A tyrosine on one of the target's helices offered a binder both an aromatic face and a hydrogen-bonding hydroxyl. The target was a PadR N-terminal domain-containing transcription regulator from Lactobacillales, and its partner was a 66-residue minibinder. Every structure and effect on binding described here came from computation rather than experiment.

Target sequence: MTRNSHLPLTETTTYVLLALTQPLHGYGAIQRIAELSNGAVKVAAGTMYGAIENLLKLEWIHEVPSADKRRRVYELTAKGRDILQQEVQRLRQLGNLATQVGY

Starting binder: DEEEEANLERLARASGGMSEEGQERFHLDLLFGVEDPDDLSREERRAFRRFMRRFRRFLRRRRARQ

That tyrosine, Tyr27, met the binder's second and third helices. The first helix lay against target Gly46, Thr47 and Tyr49, while a binder loop ran beside target Arg71 and Arg72. Each candidate was built on, and compared with, the best design so far, called the incumbent.

## Candidate 1

R10K+L30M altered Arg10 in the binder's first helix, which grazed target Gly50, and Leu30 in the second, which rested against target Tyr49. The pair was predicted to boost binding and became the incumbent. Lys10 brushed target Glu53, and Met30 stayed on Tyr49. Flexible methionine may have fitted the ring better, but neither mutation was tested alone.

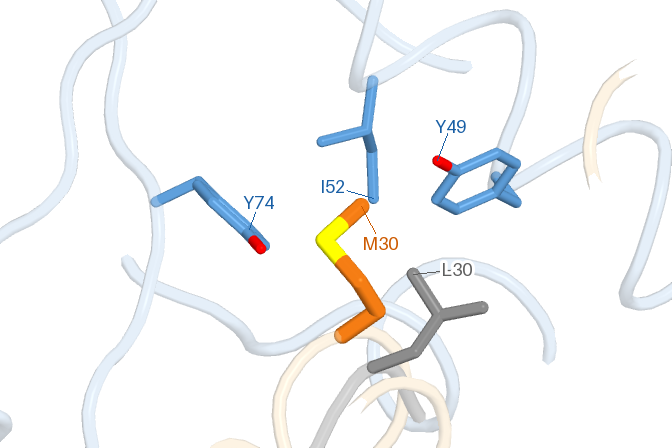
L30M near target Tyr49, Ile52 and Tyr74, with the old side chain gray, the new one orange and target residues blue. Only one of the repeated predictions is pictured each time, with dashes for its possible hydrogen bonds; the text counts only contacts that most of the models share.

## Candidate 2

L31V shortened a second-helix residue that touched target Ala45 and hydrogen-bonded through its backbone to target His25, Gly26 and Tyr27. It was predicted to diminish binding sharply and was discarded. No reliable pose emerged. In this background, leucine's longer reach may have been needed to seat the helix.

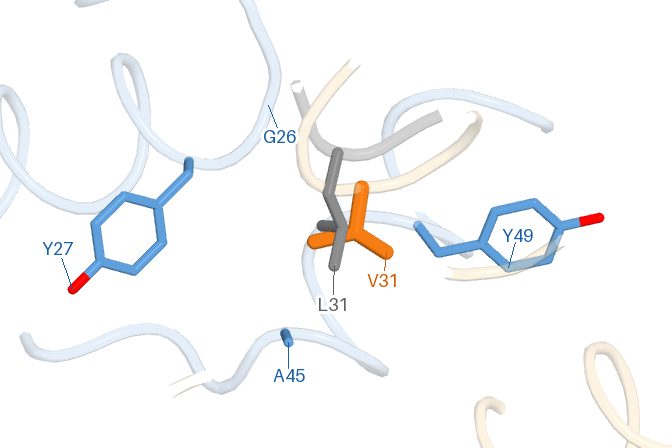
L31V with target Gly26, Tyr27, Ala45 and Tyr49.

## Candidate 3

N7G removed a first-helix side chain that lay against target Gly46 and Thr47 and hydrogen-bonded to the latter. The mutation was predicted to be highly beneficial and was kept. Gly7 only skimmed the target, but binder Glu3 gained a hydrogen bond to target Thr12, Glu4 bonded to Thr47, and Leu8 reached Gly46. Losing the side chain probably let the helix settle closer.

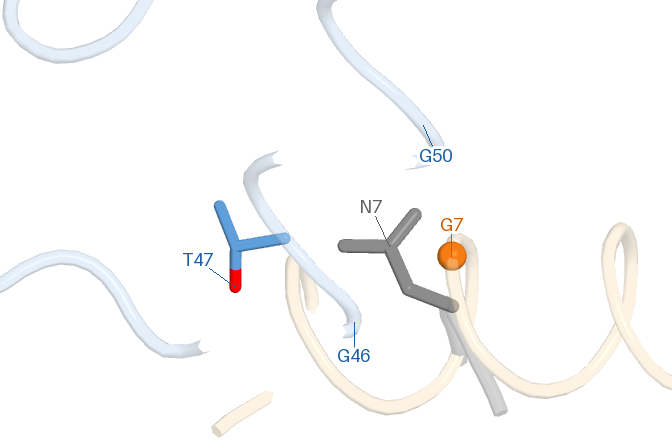
N7G with target Gly46, Thr47 and Gly50.

## Candidate 4

E3D+E43S changed binder Glu3, which touched target Thr47 and hydrogen-bonded to Thr12, and third-helix Glu43, which hydrogen-bonded to target Gln31. Predicted to be deleterious, the pair was dropped. Asp3 retained only the Thr47 contact, and Ser43 grazed target Tyr27. Both replacements were apparently too short to reach the former hydrogen-bond partners.

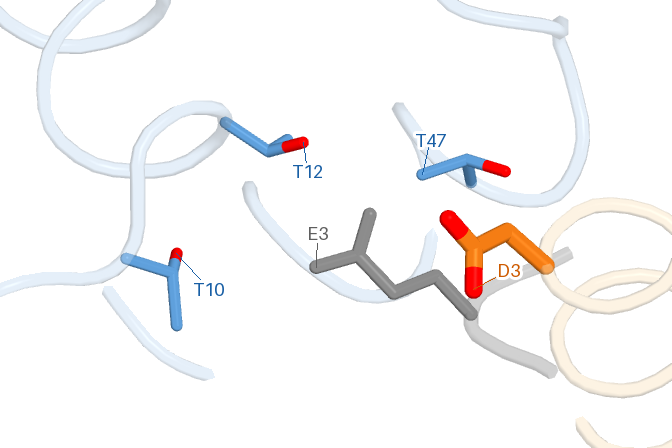
E3D with target Thr10, Thr12 and Thr47.

## Candidate 5

M30Q+E44D replaced the binder methionine on target Tyr49 and a third-helix glutamate that leaned on target Tyr27 and formed a salt bridge with Arg71. This candidate was predicted to diminish binding greatly, so the incumbent stood. Its placement was uncertain. A polar amide against the ring, a shorter reach toward the arginine, or both could have been responsible.

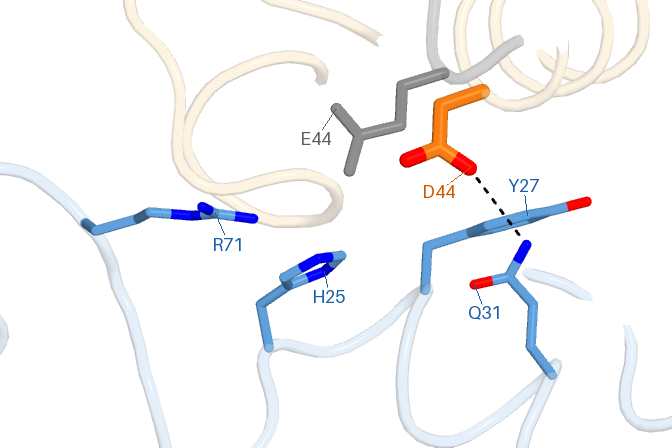
E44D with target His25, Tyr27, Gln31 and Arg71.

## Candidate 6

H27Y changed a residue in the binder's second helix that had no persistent target contact. It was predicted to boost binding and was carried forward. The new tyrosine also lacked a steady partner, although binder Glu4 gained hydrogen bonds to the backbone of target Gly46 and Thr47. The effect seemed indirect, and the contacts did not reveal its route.

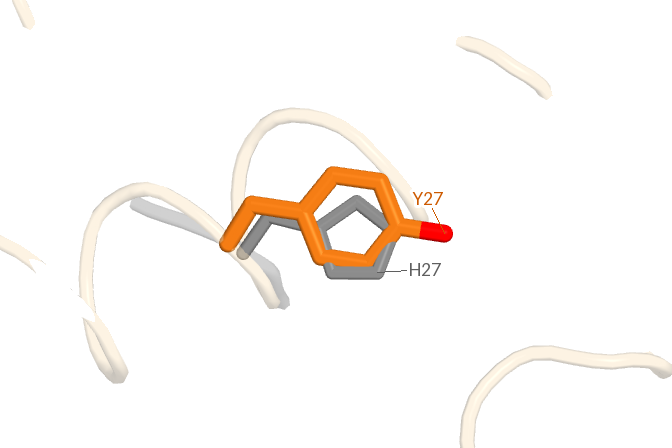
H27Y, with no target residue near enough to be drawn.

## Candidate 7

L40F+E44A altered binder loop residue Leu40, which brushed target Arg71, and Glu44, which paired with that arginine and touched target Tyr27. The combination was predicted to be strongly deleterious and was rejected. Phe40 found no lasting contact, while Ala44 stayed on Tyr27 but could form no salt bridge. Binder Glu4 also lost its newly gained bonds. The missing charge was a plausible cause, though not an isolated one.

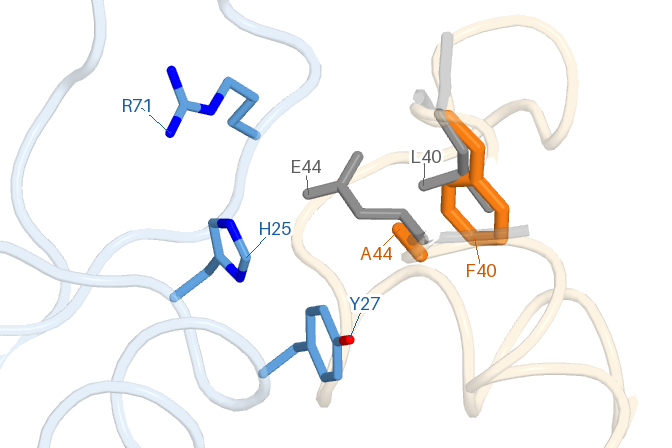
L40F+E44A with target His25, Tyr27 and Arg71.

## Candidate 8

L31V+A47D changed binder Leu31, backbone-bonded to target His25, Gly26 and Tyr27 and touching Ala45, and third-helix Ala47, which lay against target Tyr27. Together they were predicted to be beneficial, giving a new incumbent. Asp47 hydrogen-bonded to the tyrosine. Val31 kept the Gly26 and Tyr27 bonds and touched target Tyr49, while the backbone of binder Met30 bonded to target Tyr74.

Valine had fared badly in candidate 2. Either Asp47 or the intervening N7G and H27Y may have made it acceptable, a reminder that a mutation's effect depends on its surroundings.

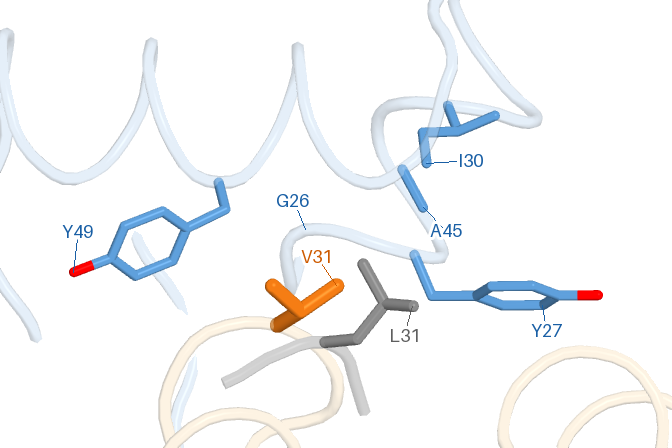
L31V with target Gly26, Tyr27, Ile30, Ala45 and Tyr49.

## Candidate 9

V31F enlarged the binder valine lodged against target Gly26 and Tyr49. It was predicted to diminish binding and was set aside. The ring reached target Ala45 and Met48, but binder Phe26 left Tyr49, and backbone bonds from Met30 to target Tyr74 and from Gly33 to target Arg72 disappeared. The extra bulk seemed to gain contacts by displacing its neighbours.

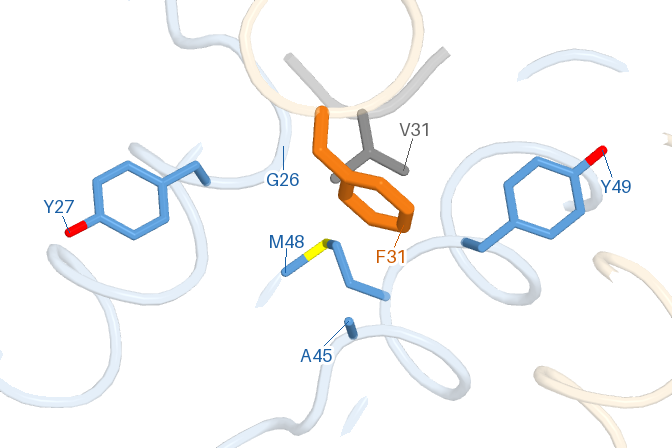
V31F with target Gly26, Tyr27, Ala45, Met48 and Tyr49.

## Candidate 10

G7Y put a large ring where the binder's first helix skimmed target Gly46, Tyr49 and Gly50. The mutation was predicted to be severely deleterious and was not retained. The binder could not be placed with confidence, probably because so close an approach left no room for tyrosine.

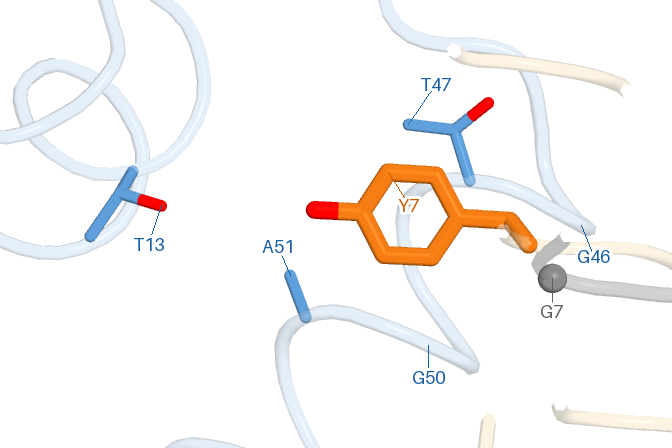
G7Y with target Thr13, Gly46, Thr47, Gly50 and Ala51.

## Candidate 11

F26M replaced a second-helix ring that rested on target Tyr49. It was predicted to diminish binding, and phenylalanine stayed. Met26 made only glancing contact with the tyrosine, and binder Phe32 lost its backbone bond to target Arg71. A broad aromatic face likely covered Tyr49 better than a slender chain.

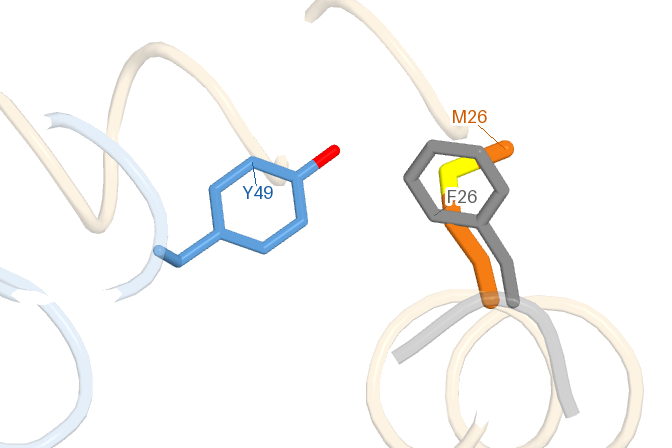
F26M with target Tyr49.

## Candidate 12

G7V added a small branched side chain at the binder glycine facing target Gly46, Tyr49 and Gly50. Predicted to diminish binding greatly, it was discarded. Val7 touched Gly46, but binder Glu3 lost target Thr12 and Thr47, and Glu4 lost Ala44. Like asparagine and tyrosine, valine seemed too large for this spot.

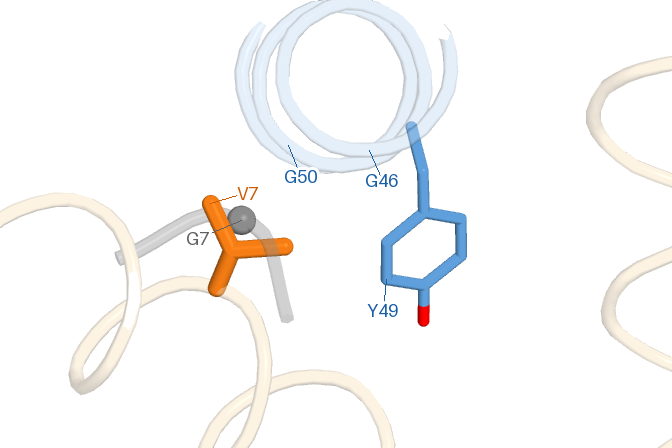
G7V with target Gly46, Tyr49 and Gly50.

## Candidate 13

D29N+V31L changed second-helix Asp29, salt-bridged to target Arg72, and Val31, which sat against target Gly26 and Tyr49. The pair was predicted to be deleterious and was dropped. Asn29 held Arg72 by a hydrogen bond only, and Leu31 traded Tyr49 for contact with target Tyr27. Weaker electrostatic attraction was a likely cost, though the leucine may have contributed.

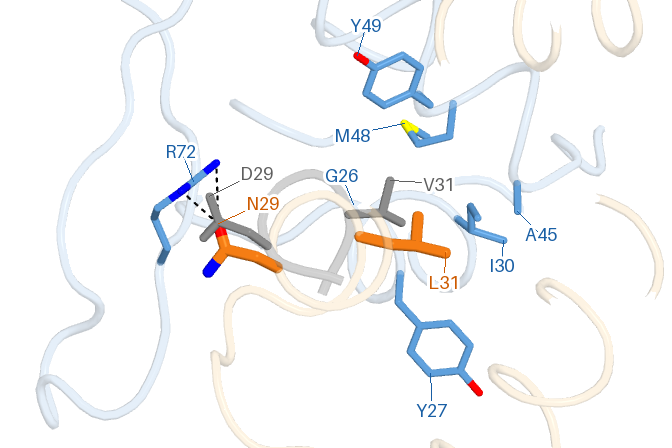
D29N+V31L with target Gly26, Tyr27, Ile30, Ala45, Met48, Tyr49 and Arg72.

## Candidate 14

F32L replaced a second-helix ring that lay against target Tyr27, at a position backbone-bonded to target Arg71. This was predicted to diminish binding, leaving the incumbent in place. Leu32 kept both interactions, so the contacts did not explain the difference. Leucine may simply have matched the tyrosine's flat face less well.

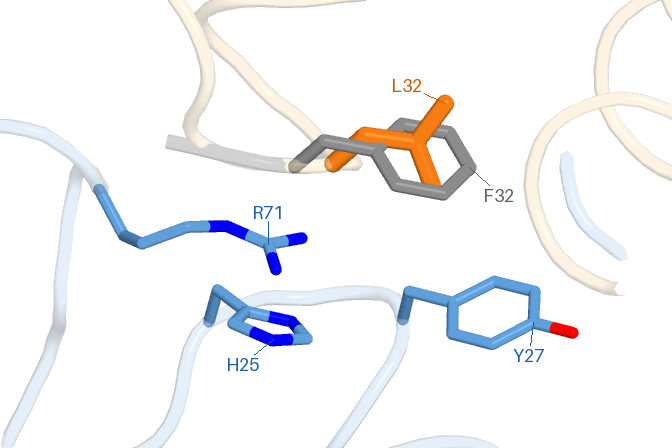
F32L with target His25, Tyr27 and Arg71.

## Candidate 15

E3F+E4L made the start of the binder's first helix hydrophobic. Glu3 had hydrogen-bonded to target Thr12, and Glu4 to Thr47 and the Gly46 backbone. The pair was predicted to be highly deleterious and was rejected. No dependable pose was found. Neither new side chain could accept a hydrogen bond, which probably left this polar patch unsatisfied.

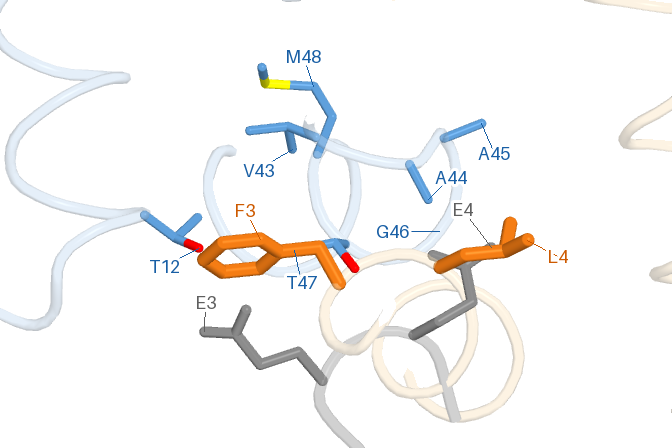
E3F+E4L laid onto the earlier design's pose, with target Thr12, Ala44, Gly46, Thr47 and neighbouring residues.

## Candidate 16

K10A+V31L shortened binder Lys10, which lay along target Tyr49 and Glu53, and lengthened Val31, beside target Gly26 and Tyr49. The candidate was predicted to diminish binding and was not kept. Ala10 no longer reached Glu53, and Leu31 left Tyr49 for target Tyr27 and Met48. Either the lost positive charge near Glu53 or the altered packing could have mattered.

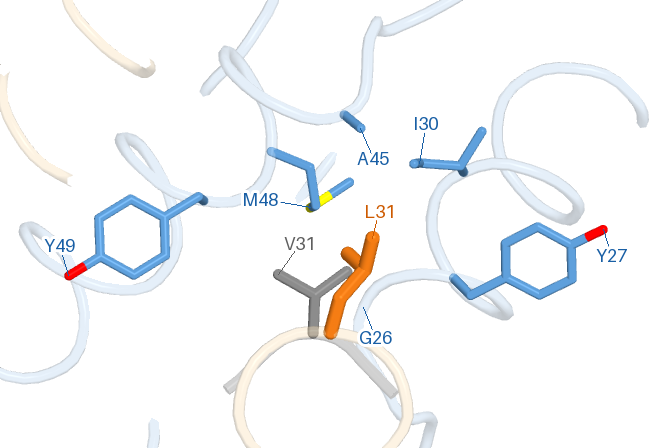
V31L with target Gly26, Tyr27, Ile30, Ala45, Met48 and Tyr49.

## Candidate 17

K10R+L11V changed adjacent first-helix residues that both touched target Tyr49, with Lys10 also reaching Glu53. They were predicted to be strongly deleterious, and the incumbent remained. Arg10 gained a salt bridge to Glu53 and hydrogen bonds to target Gly50 and Asn54, and Val11 still met Tyr49. However, binder Glu4 lost its bonds to the backbone of target Gly46 and Thr47. The helix may have shifted, at a cost the new bonds could not repay.

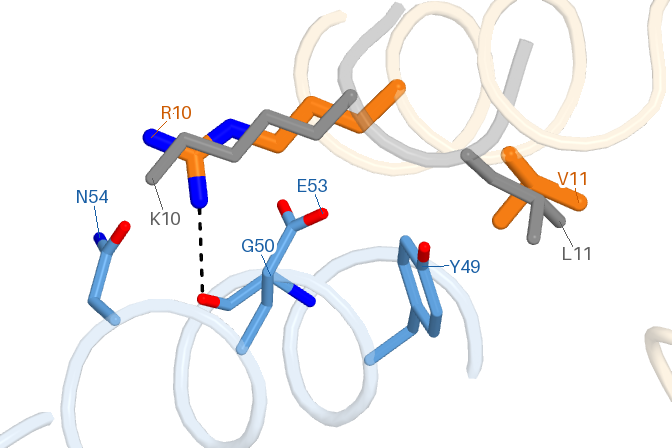
K10R+L11V with target Tyr49, Gly50, Glu53 and Asn54.

## What the predictions favored

The best design was candidate 8, carrying N7G+R10K+H27Y+L30M+L31V+A47D. It had a confidently modelled interface and was predicted to bind far better than the starting design.

Final binder: DEEEEAGLEKLARASGGMSEEGQERFYLDMVFGVEDPDDLSREERRDFRRFMRRFRRFLRRRRARQ

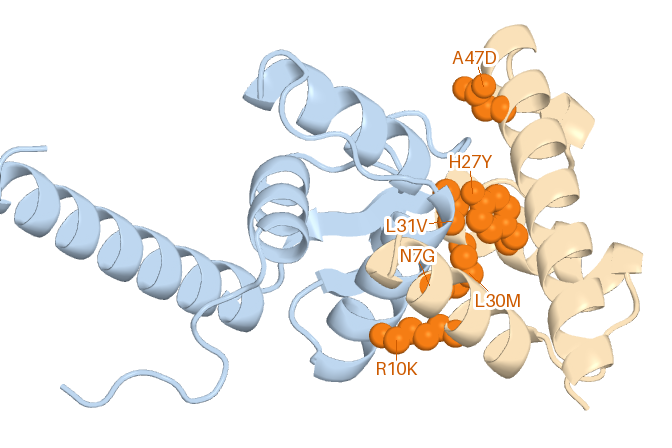
The final complex, with the target pale blue, the binder pale orange and side chains that differ from the start as orange spheres.

The predictions favored close approach at target Gly46 and Gly50, with glycine at binder position 7 and glutamates at 3 and 4 bonding to target Thr12, Gly46 and Thr47. Target Tyr49 was best surrounded by binder Phe26, Met30, Leu11 and the aliphatic stem of Lys10, while target Tyr27 suited an aromatic at binder 32 and a hydrogen-bonding aspartate at 47. Target Arg71 and Arg72 favored the acidic binder residues Glu44 and Asp29. Several of these preferences rested on paired mutations and were therefore less certain.

Binder position 31 anchored its backbone to target Gly26 and Tyr27, with compact valine favored only in the later background. Tyrosine at binder 27 appeared to help indirectly. The changes to avoid were added bulk at binder 7, a ring at 31, loss of the rings at 26 and 32, and shortened or neutralized interface acids.